Interviewer: The target is a helix-turn-helix protein, with this sequence: MSQETLPEKLKKLLAGGMTYKAVADRASCDTSTIFRIKNGDIANPSYSVGTAIDALYEEHCKRSAA

The starting binder is a nanobody, numbered sequentially along its chain: QVQLQESGGGLVQAGGSLRLSCTASGRTSSIILMGWFRQAPGKDREFVAAIIWSDGKTDNAGSVKGRFTISRDNAKNTVYLQMNSLKPEDTAVYYCAAVAGDVGGGGRDIEYWGQGTQVTVSS

Predicted structure:
């Protein structure tokens, strides 16, 4: 089984009601950067941006389990 | 500041089509992207589609991929959502949203919302 990619995590975050701006704020990056990561235009986002997206996704998953 | 006005909503039978429009006014030169969200009664708001203003690249939610197309008219500062093959589960209030840069470049981007337009798809 493979771990979900950043674009897959972003797809689920947006489907759950987050906006591109909300994610960008948490990742401390430009809003367009999140758009480009989701669309595959950025293959290697910075460690801090990737980590922030992972943390958001983990929070999303835990909220669903509570 | 930026003001958004949606239009084009209404009642349509399943399988039908509608085109939503959203026109931006005010300080539109700083717009980075525009898009659509929707919210059905009792459900969370969800992303539908977005378009980057500078290069026209688009993104669609999986639930509407292949059925909805976002496009723009730069001369009119207007974004469109063409909705085809509509289903009853597409029934929602559709909100136009825009993200714009802050003046001076040092602040966070600002998110603007329209008032929403009702789309109702009957079976």
């Amino acid at each position: 089984m493979s771990q979900e990619t950043l674009p897959e995590k972003l797809k689920k975050l947006l489907a759950g009601g987050m906006t591109y701006k909300a994610v960008a704020d948490r990742a401390s990056c430009d809003t367009s950067t999140i758009f480009r990561i989701k669309n595959g235009d950025i293959a290697n986002p910075s460690y801090s941006v990737g980590t922030a997206i992972d943390a958001l996704y983990e929070e999303h998953c835990k909220r669903s389990a509570a | 500041q930026v003001q958004l006005q949606e239009s084009g909503g209404g009642l349509v039978q399943a399988g039908g089509s509608l085109r939503l429009s959203c026109t931006a006014s005010g300080r539109t030169s700083s717009i980075i992207l525009m898009g659509w969200f929707r919210q059905a009664p009792g459900k969370d708001r969800e992303f539908v589609a977005a378009i980057i203003w500078s290069d026209g690249k688009t993104d669609n939610a999986g639930s509407v991929k292949g059925r909805f197309t976002i496009s723009r008219d730069n001369a009119k500062n207007t974004v469109y959502l063409q909705m085809n093959s509509l289903k009853p589960e597409d029934t929602a209030v559709y909100y136009c949203a825009a993200v714009a840069g802050d003046v001076g470049g040092g602040g966070r981007d600002i998110e603007y919302w329209g008032q929403g337009t009702q789309v109702t798809v009957s079976s």

Designer: Every structure here is predicted, and every effect on binding comes from a computed interface score rather than an experiment.

Interviewer: What happens with L to K at position 33, in the binder's CDR1?

Designer: The modelled interface deteriorates sharply. L33 only grazes the target's T31, and with lysine there the binder cannot be placed reliably. Such a faint contact hardly explains the loss, though a charge may be costly in a spot that becomes enclosed on binding.

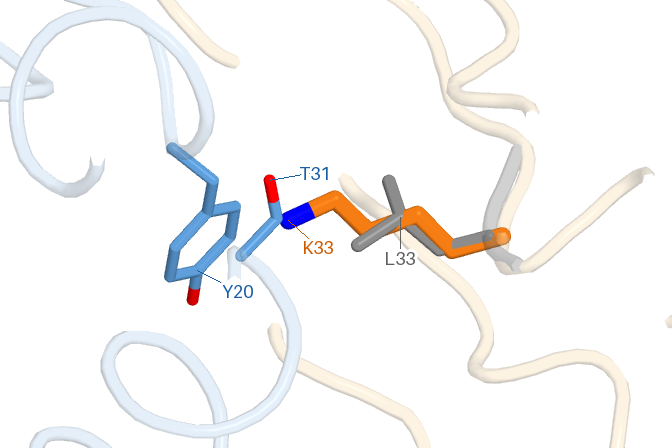
L to K at position 33, overlaid on the earlier pose, with the old side chain gray, the new one orange and target Y20 and T31 blue. Dashes in these pictures mark polar contacts in a single prediction; a bond that most other predictions lack is treated as absent in the text.

Interviewer: And D to E at position 109, in CDR3?

Designer: That is predicted to be advantageous. D109 hydrogen-bonds to the target's T31. E109 keeps that bond, adds one to the T31 backbone and packs against the residue, although it lies near the target's negatively charged D30. The extra methylene probably gives enough reach to outweigh that repulsion. Elsewhere, the binder's L33 now rests against target Y20 and F35. This becomes the best design so far.

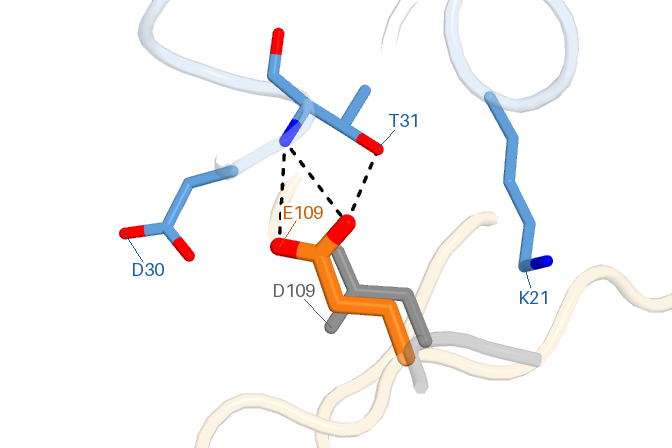
D to E at position 109, with target K21, D30 and T31.

Interviewer: With E109 in place, what about K to R at position 57, in CDR2?

Designer: By the model, this variant is far less likely to bind. K57 lies against the target's F35 and D41 and forms a salt bridge with D41. R57 pairs with target D30 instead, and the binder sits in a different pose. Keeping the positive charge is evidently not enough to keep the arrangement, so K57 stays.

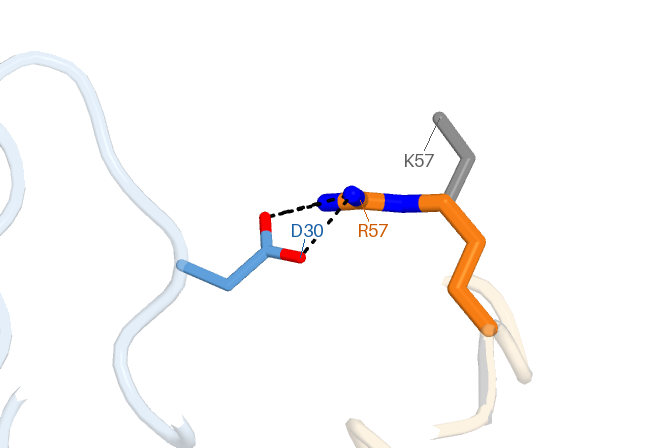
K to R at position 57, with target D30 and the old binder overlaid on the new pose.

Interviewer: How does L to Y at position 33 fare?

Designer: It is far inferior by the score. Leucine packs against the target's Y20 and F35, whereas tyrosine leaves no dependable pose. A large, rigid ring may fit poorly beside those two aromatics.

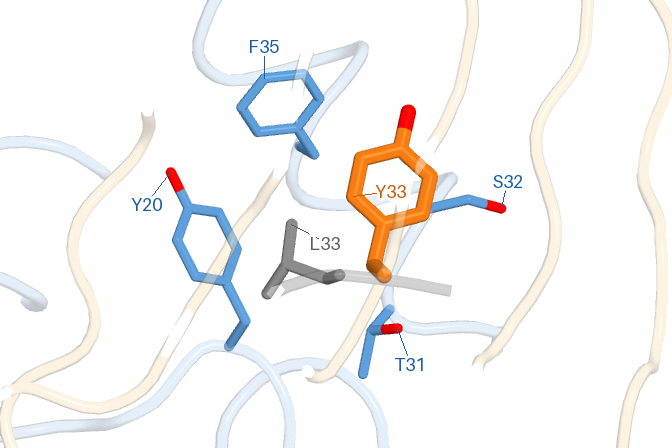
L to Y at position 33, with target Y20, T31, S32 and F35.

Interviewer: And L to F at position 33?

Designer: The change is predicted to be severely damaging. Leucine's packing against target Y20 and F35 again gives way to an uncertain placement. Phenylalanine lacks tyrosine's hydroxyl, which suggests that the ring itself is the difficulty.

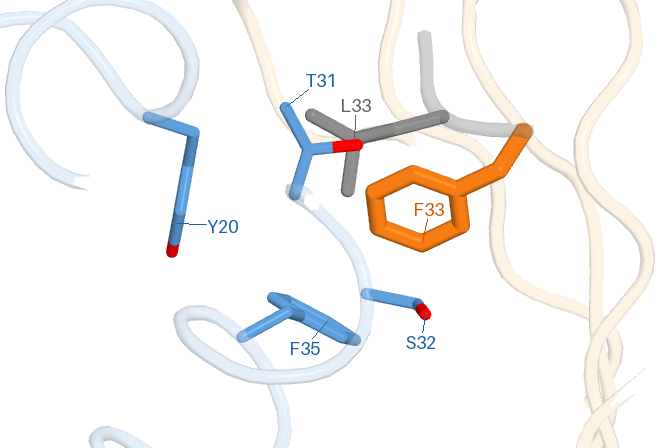
L to F at position 33, with target Y20, T31, S32 and F35.

Interviewer: What does L to S at position 33 do?

Designer: The modelled interface deteriorates greatly, and no trustworthy pose emerges. Small, polar serine probably cannot replace leucine's hydrophobic contact with target Y20 and F35. Taken with lysine and the rings, this points to a need for a medium-sized, nonpolar side chain.

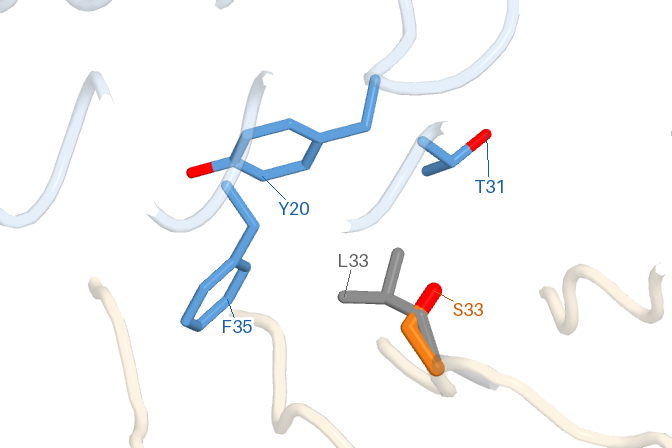
L to S at position 33, overlaid on the earlier pose, with target Y20, T31 and F35.

Interviewer: What about I to L at position 52, in CDR2?

Designer: The modelled interface improves. I52 packs against the target's S32 and F35, and L52 keeps both while also reaching R36. The binder's S54 gains a hydrogen bond to that same arginine. The two side chains are isomers, so the gain presumably comes from shape, with leucine branching farther from the backbone. L52 joins E109 in the best design so far.

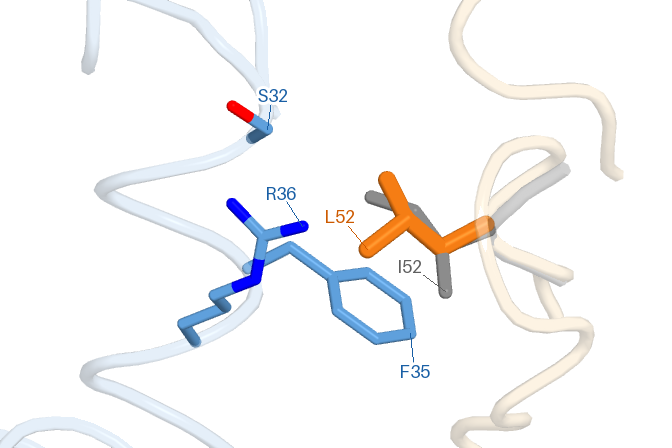
I to L at position 52, with target S32, F35 and R36.

Interviewer: From there, how does V to Y at position 99, in CDR3, turn out?

Designer: It is much inferior by the score. V99 touches the target's K21 and T31. Tyrosine keeps those and adds target Y20, while the binder's A50 meets target F35. The contacts do not explain the drop, though the ring might crowd the site. Valine stays.

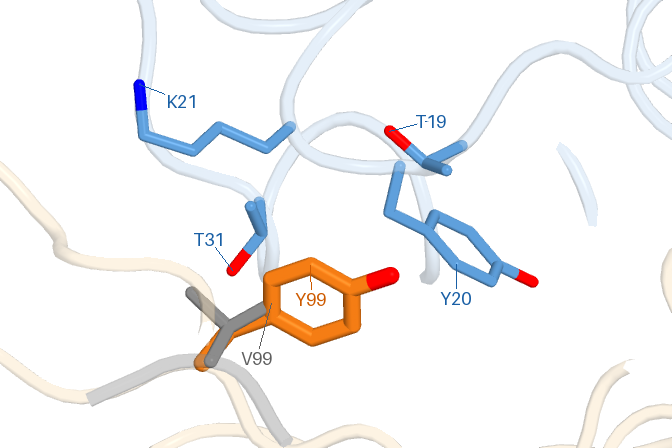
V to Y at position 99, with target T19, Y20, K21 and T31.

Interviewer: And L to P at position 52?

Designer: Binding becomes far less likely, by the model. Leucine lies across target S32, F35 and R36, but the proline variant has no reliable placement. Proline restricts the backbone and lacks an amide hydrogen, so it may distort this part of CDR2.

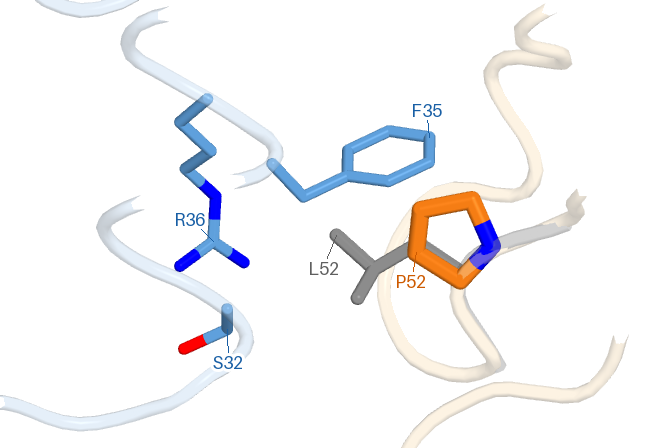
L to P at position 52, overlaid on the earlier pose, with target S32, F35 and R36.

Interviewer: What comes of D to L at position 59, also in CDR2?

Designer: That is predicted to be highly damaging. D59 hydrogen-bonds to the target's Y20, packs against F35 and K38, and forms a salt bridge with K38. Leucine is broadly similar in shape but can make neither polar interaction, which may be why the model finds no convincing pose.

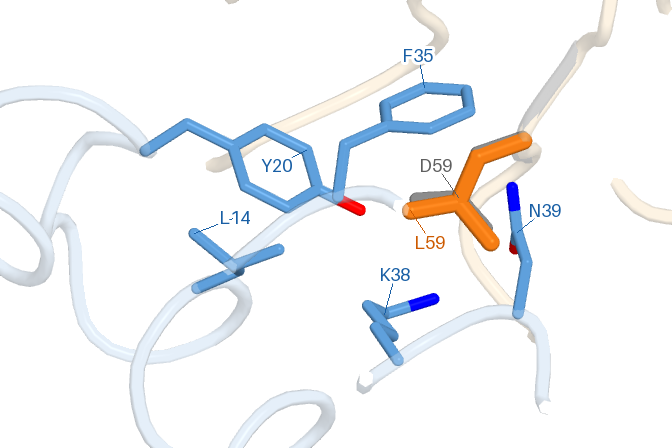
D to L at position 59, overlaid on the earlier pose, with target L14, Y20, F35, K38 and N39.

Interviewer: And D to A at position 59?

Designer: The modelled interface deteriorates steeply. Aspartate's contacts with target Y20, F35 and K38 disappear, and alanine merely brushes target S32 and R36. Since a small side chain also fares badly, the missing carboxylate seems a better explanation than crowding.

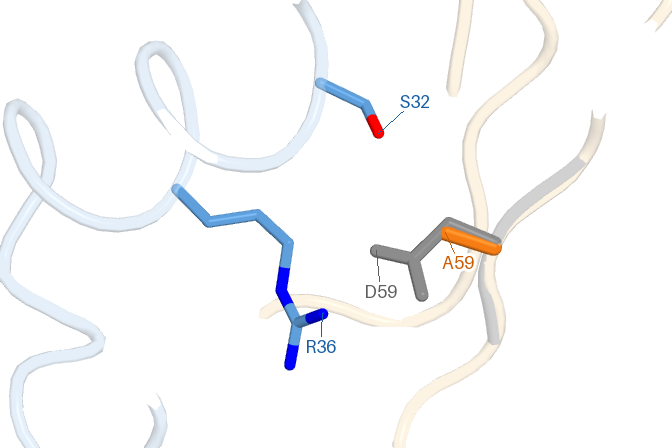
D to A at position 59, with target S32 and R36 and the old binder overlaid on the new pose.

Interviewer: What does L to F at position 33 do now that the binder carries L52?

Designer: By the score, it is far inferior to the best design so far. This time there is a pose to inspect: F33 keeps target Y20 but trades leucine's contact with target F35 for T31. The binder's E46 also meets target A15. These additions apparently do not make up for leucine's fit against the aromatic pair.

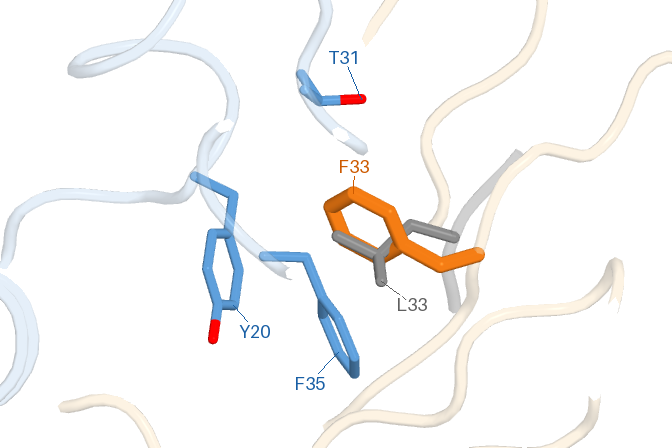
L to F at position 33, with target Y20, T31 and F35.

Interviewer: How about L to V at position 52?

Designer: The variant is less likely to bind, by the model. Valine retains target F35 but loses S32 and R36, and the hydrogen bond from the binder's S54 to R36 goes too. It seems too short to span the patch that leucine covers.

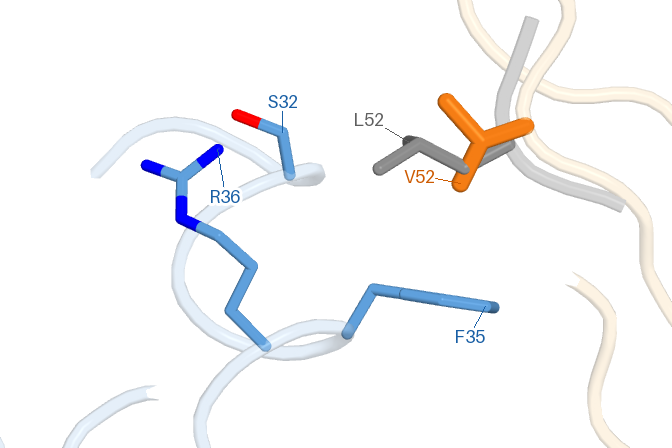
L to V at position 52, with target S32, F35 and R36.

Interviewer: What happens with D to R at position 59?

Designer: The change is predicted to be very damaging, and the binder's placement becomes uncertain. Where aspartate pairs with the target's K38, arginine would bring a bulky positive group, plausibly turning attraction into repulsion.

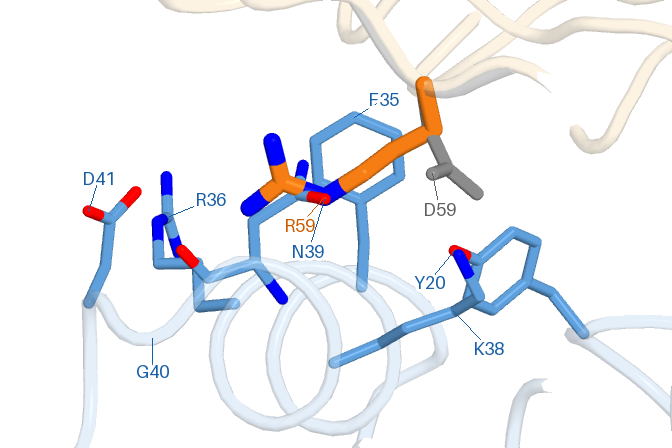
D to R at position 59, overlaid on the earlier pose, with target Y20, F35, R36, K38, N39, G40 and D41.

Interviewer: And D to E at position 59?

Designer: It is predicted to be tolerated, scoring about the same. Glutamate keeps the salt bridge to target K38 and the packing against F35 and K38. It loses the hydrogen bond to target Y20 and picks up contact with N39. That suggests the negative charge matters more than that particular hydrogen bond. With no clear gain, D59 stays.

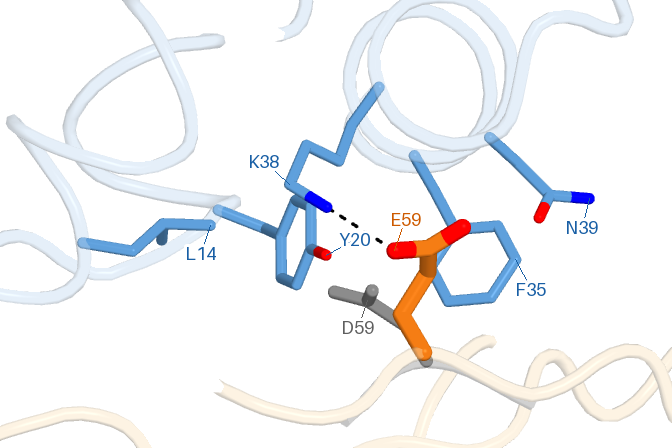
D to E at position 59, with target L14, Y20, F35, K38 and N39.

Interviewer: What about D to I at position 59?

Designer: The model makes binding much less likely and offers no firm pose. Isoleucine could in principle pack against target F35, but it cannot reproduce aspartate's salt bridge to K38, which is probably the more serious loss.

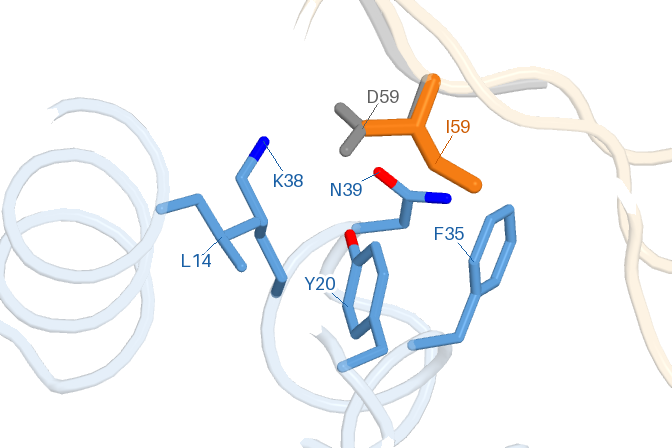
D to I at position 59, overlaid on the earlier pose, with target L14, Y20, F35, K38 and N39.

Interviewer: How does L to D at position 52 fare?

Designer: It is inferior by the score. An acid might be expected to pair with the target's R36, but D52 touches only F35. Leucine's contacts with target S32 and R36 vanish, along with the bond from the binder's S54 to R36. As with valine, insufficient reach is a likely cause.

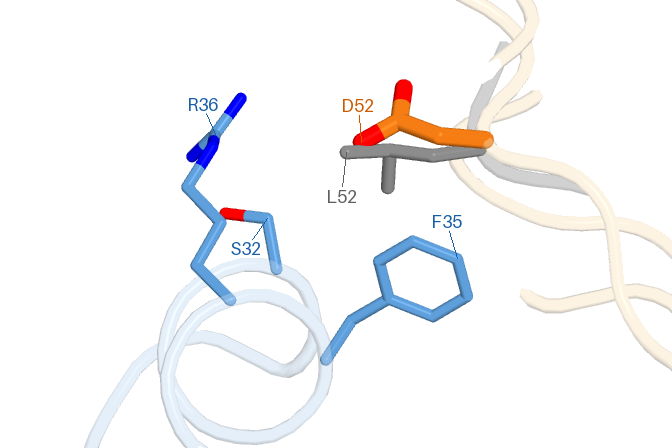
L to D at position 52, with target S32, F35 and R36.

Interviewer: And D to F at position 59?

Designer: The modelled interface deteriorates badly, with no dependable pose. The target's Y20 and F35 might seem good neighbours for a ring, but phenylalanine gives up aspartate's polar links to Y20 and K38. This again suggests that the position needs an acid.

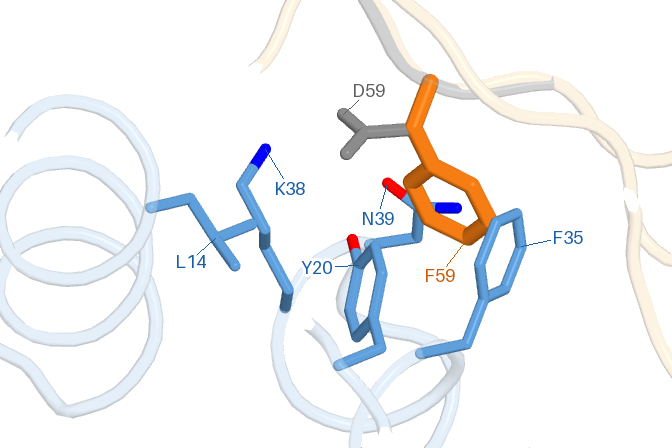
D to F at position 59, overlaid on the earlier pose, with target L14, Y20, F35, K38 and N39.

Interviewer: What does L to Y at position 33 do with L52 present?

Designer: It is predicted to be damaging, a plain loss rather than the large one seen alongside I52. Y33 packs against target Y20 and T31, giving up leucine's contact with F35. The binder's E46 gains contact with target A15, while its V99 loses target T31. The ring may be intruding on valine's space, and L33 stays.

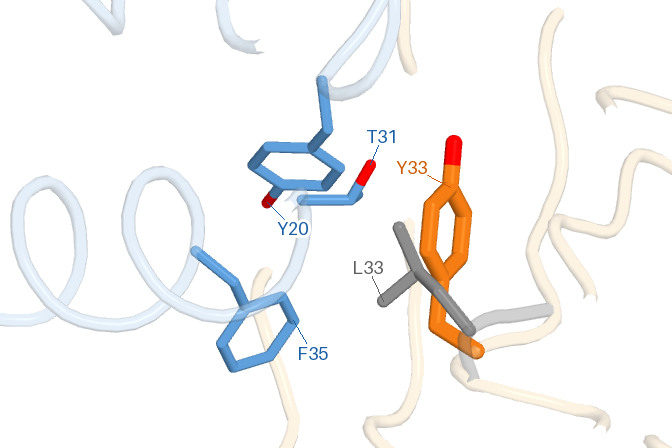
L to Y at position 33, with target Y20, T31 and F35.

Interviewer: Which design is best overall?

Designer: The one combining D to E at position 109 with I to L at position 52. It is far superior to the start by the score, and its interface is predicted with confidence. Its sequence is: QVQLQESGGGLVQAGGSLRLSCTASGRTSSIILMGWFRQAPGKDREFVAAILWSDGKTDNAGSVKGRFTISRDNAKNTVYLQMNSLKPEDTAVYYCAAVAGDVGGGGREIEYWGQGTQVTVSS

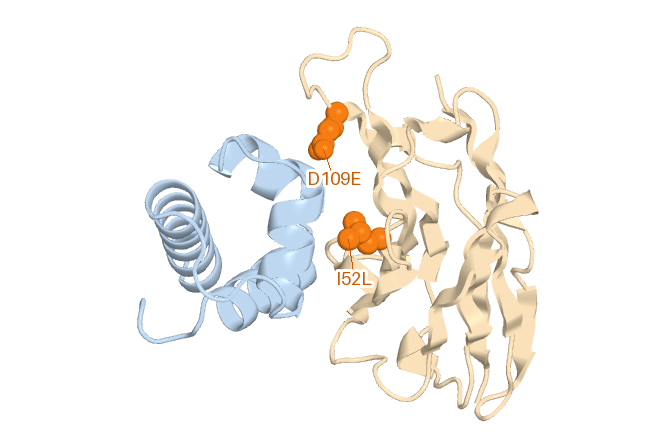
The whole final complex, with the target pale blue, the binder pale orange and the changed side chains, L52 and E109, as orange spheres.

Interviewer: So what does this target want from a binder?

Designer: The predictions favor well-fitted aliphatic side chains around the target's Y20 and F35, with polar partners nearby. On the binder, that means leucine at 33 against both rings, and leucine at 52 spanning target S32, F35 and R36, with S54 bonding to that arginine. They favor an acid at 59, either D or E, for target K38, and lysine at 57 for target D41. Against target K21 and T31, they prefer valine to tyrosine at 99 and glutamate to aspartate at 109.

Other binder positions contribute in the model, although no variant tests them. F37, W113 and E111 gather around target T19, R45 bonds to the backbone of target G17, and F47 packs against target L14 and Y20 while making a backbone hydrogen bond with L14.

The predictions argue against rings, lysine or serine at 33, shorter side chains or proline at 52, arginine at 57, and losing the negative charge at 59. Extra contacts from a bulkier residue are no guarantee of a better modelled interface, and both gains here come from small adjustments of reach or shape that preserve the side chain's chemistry.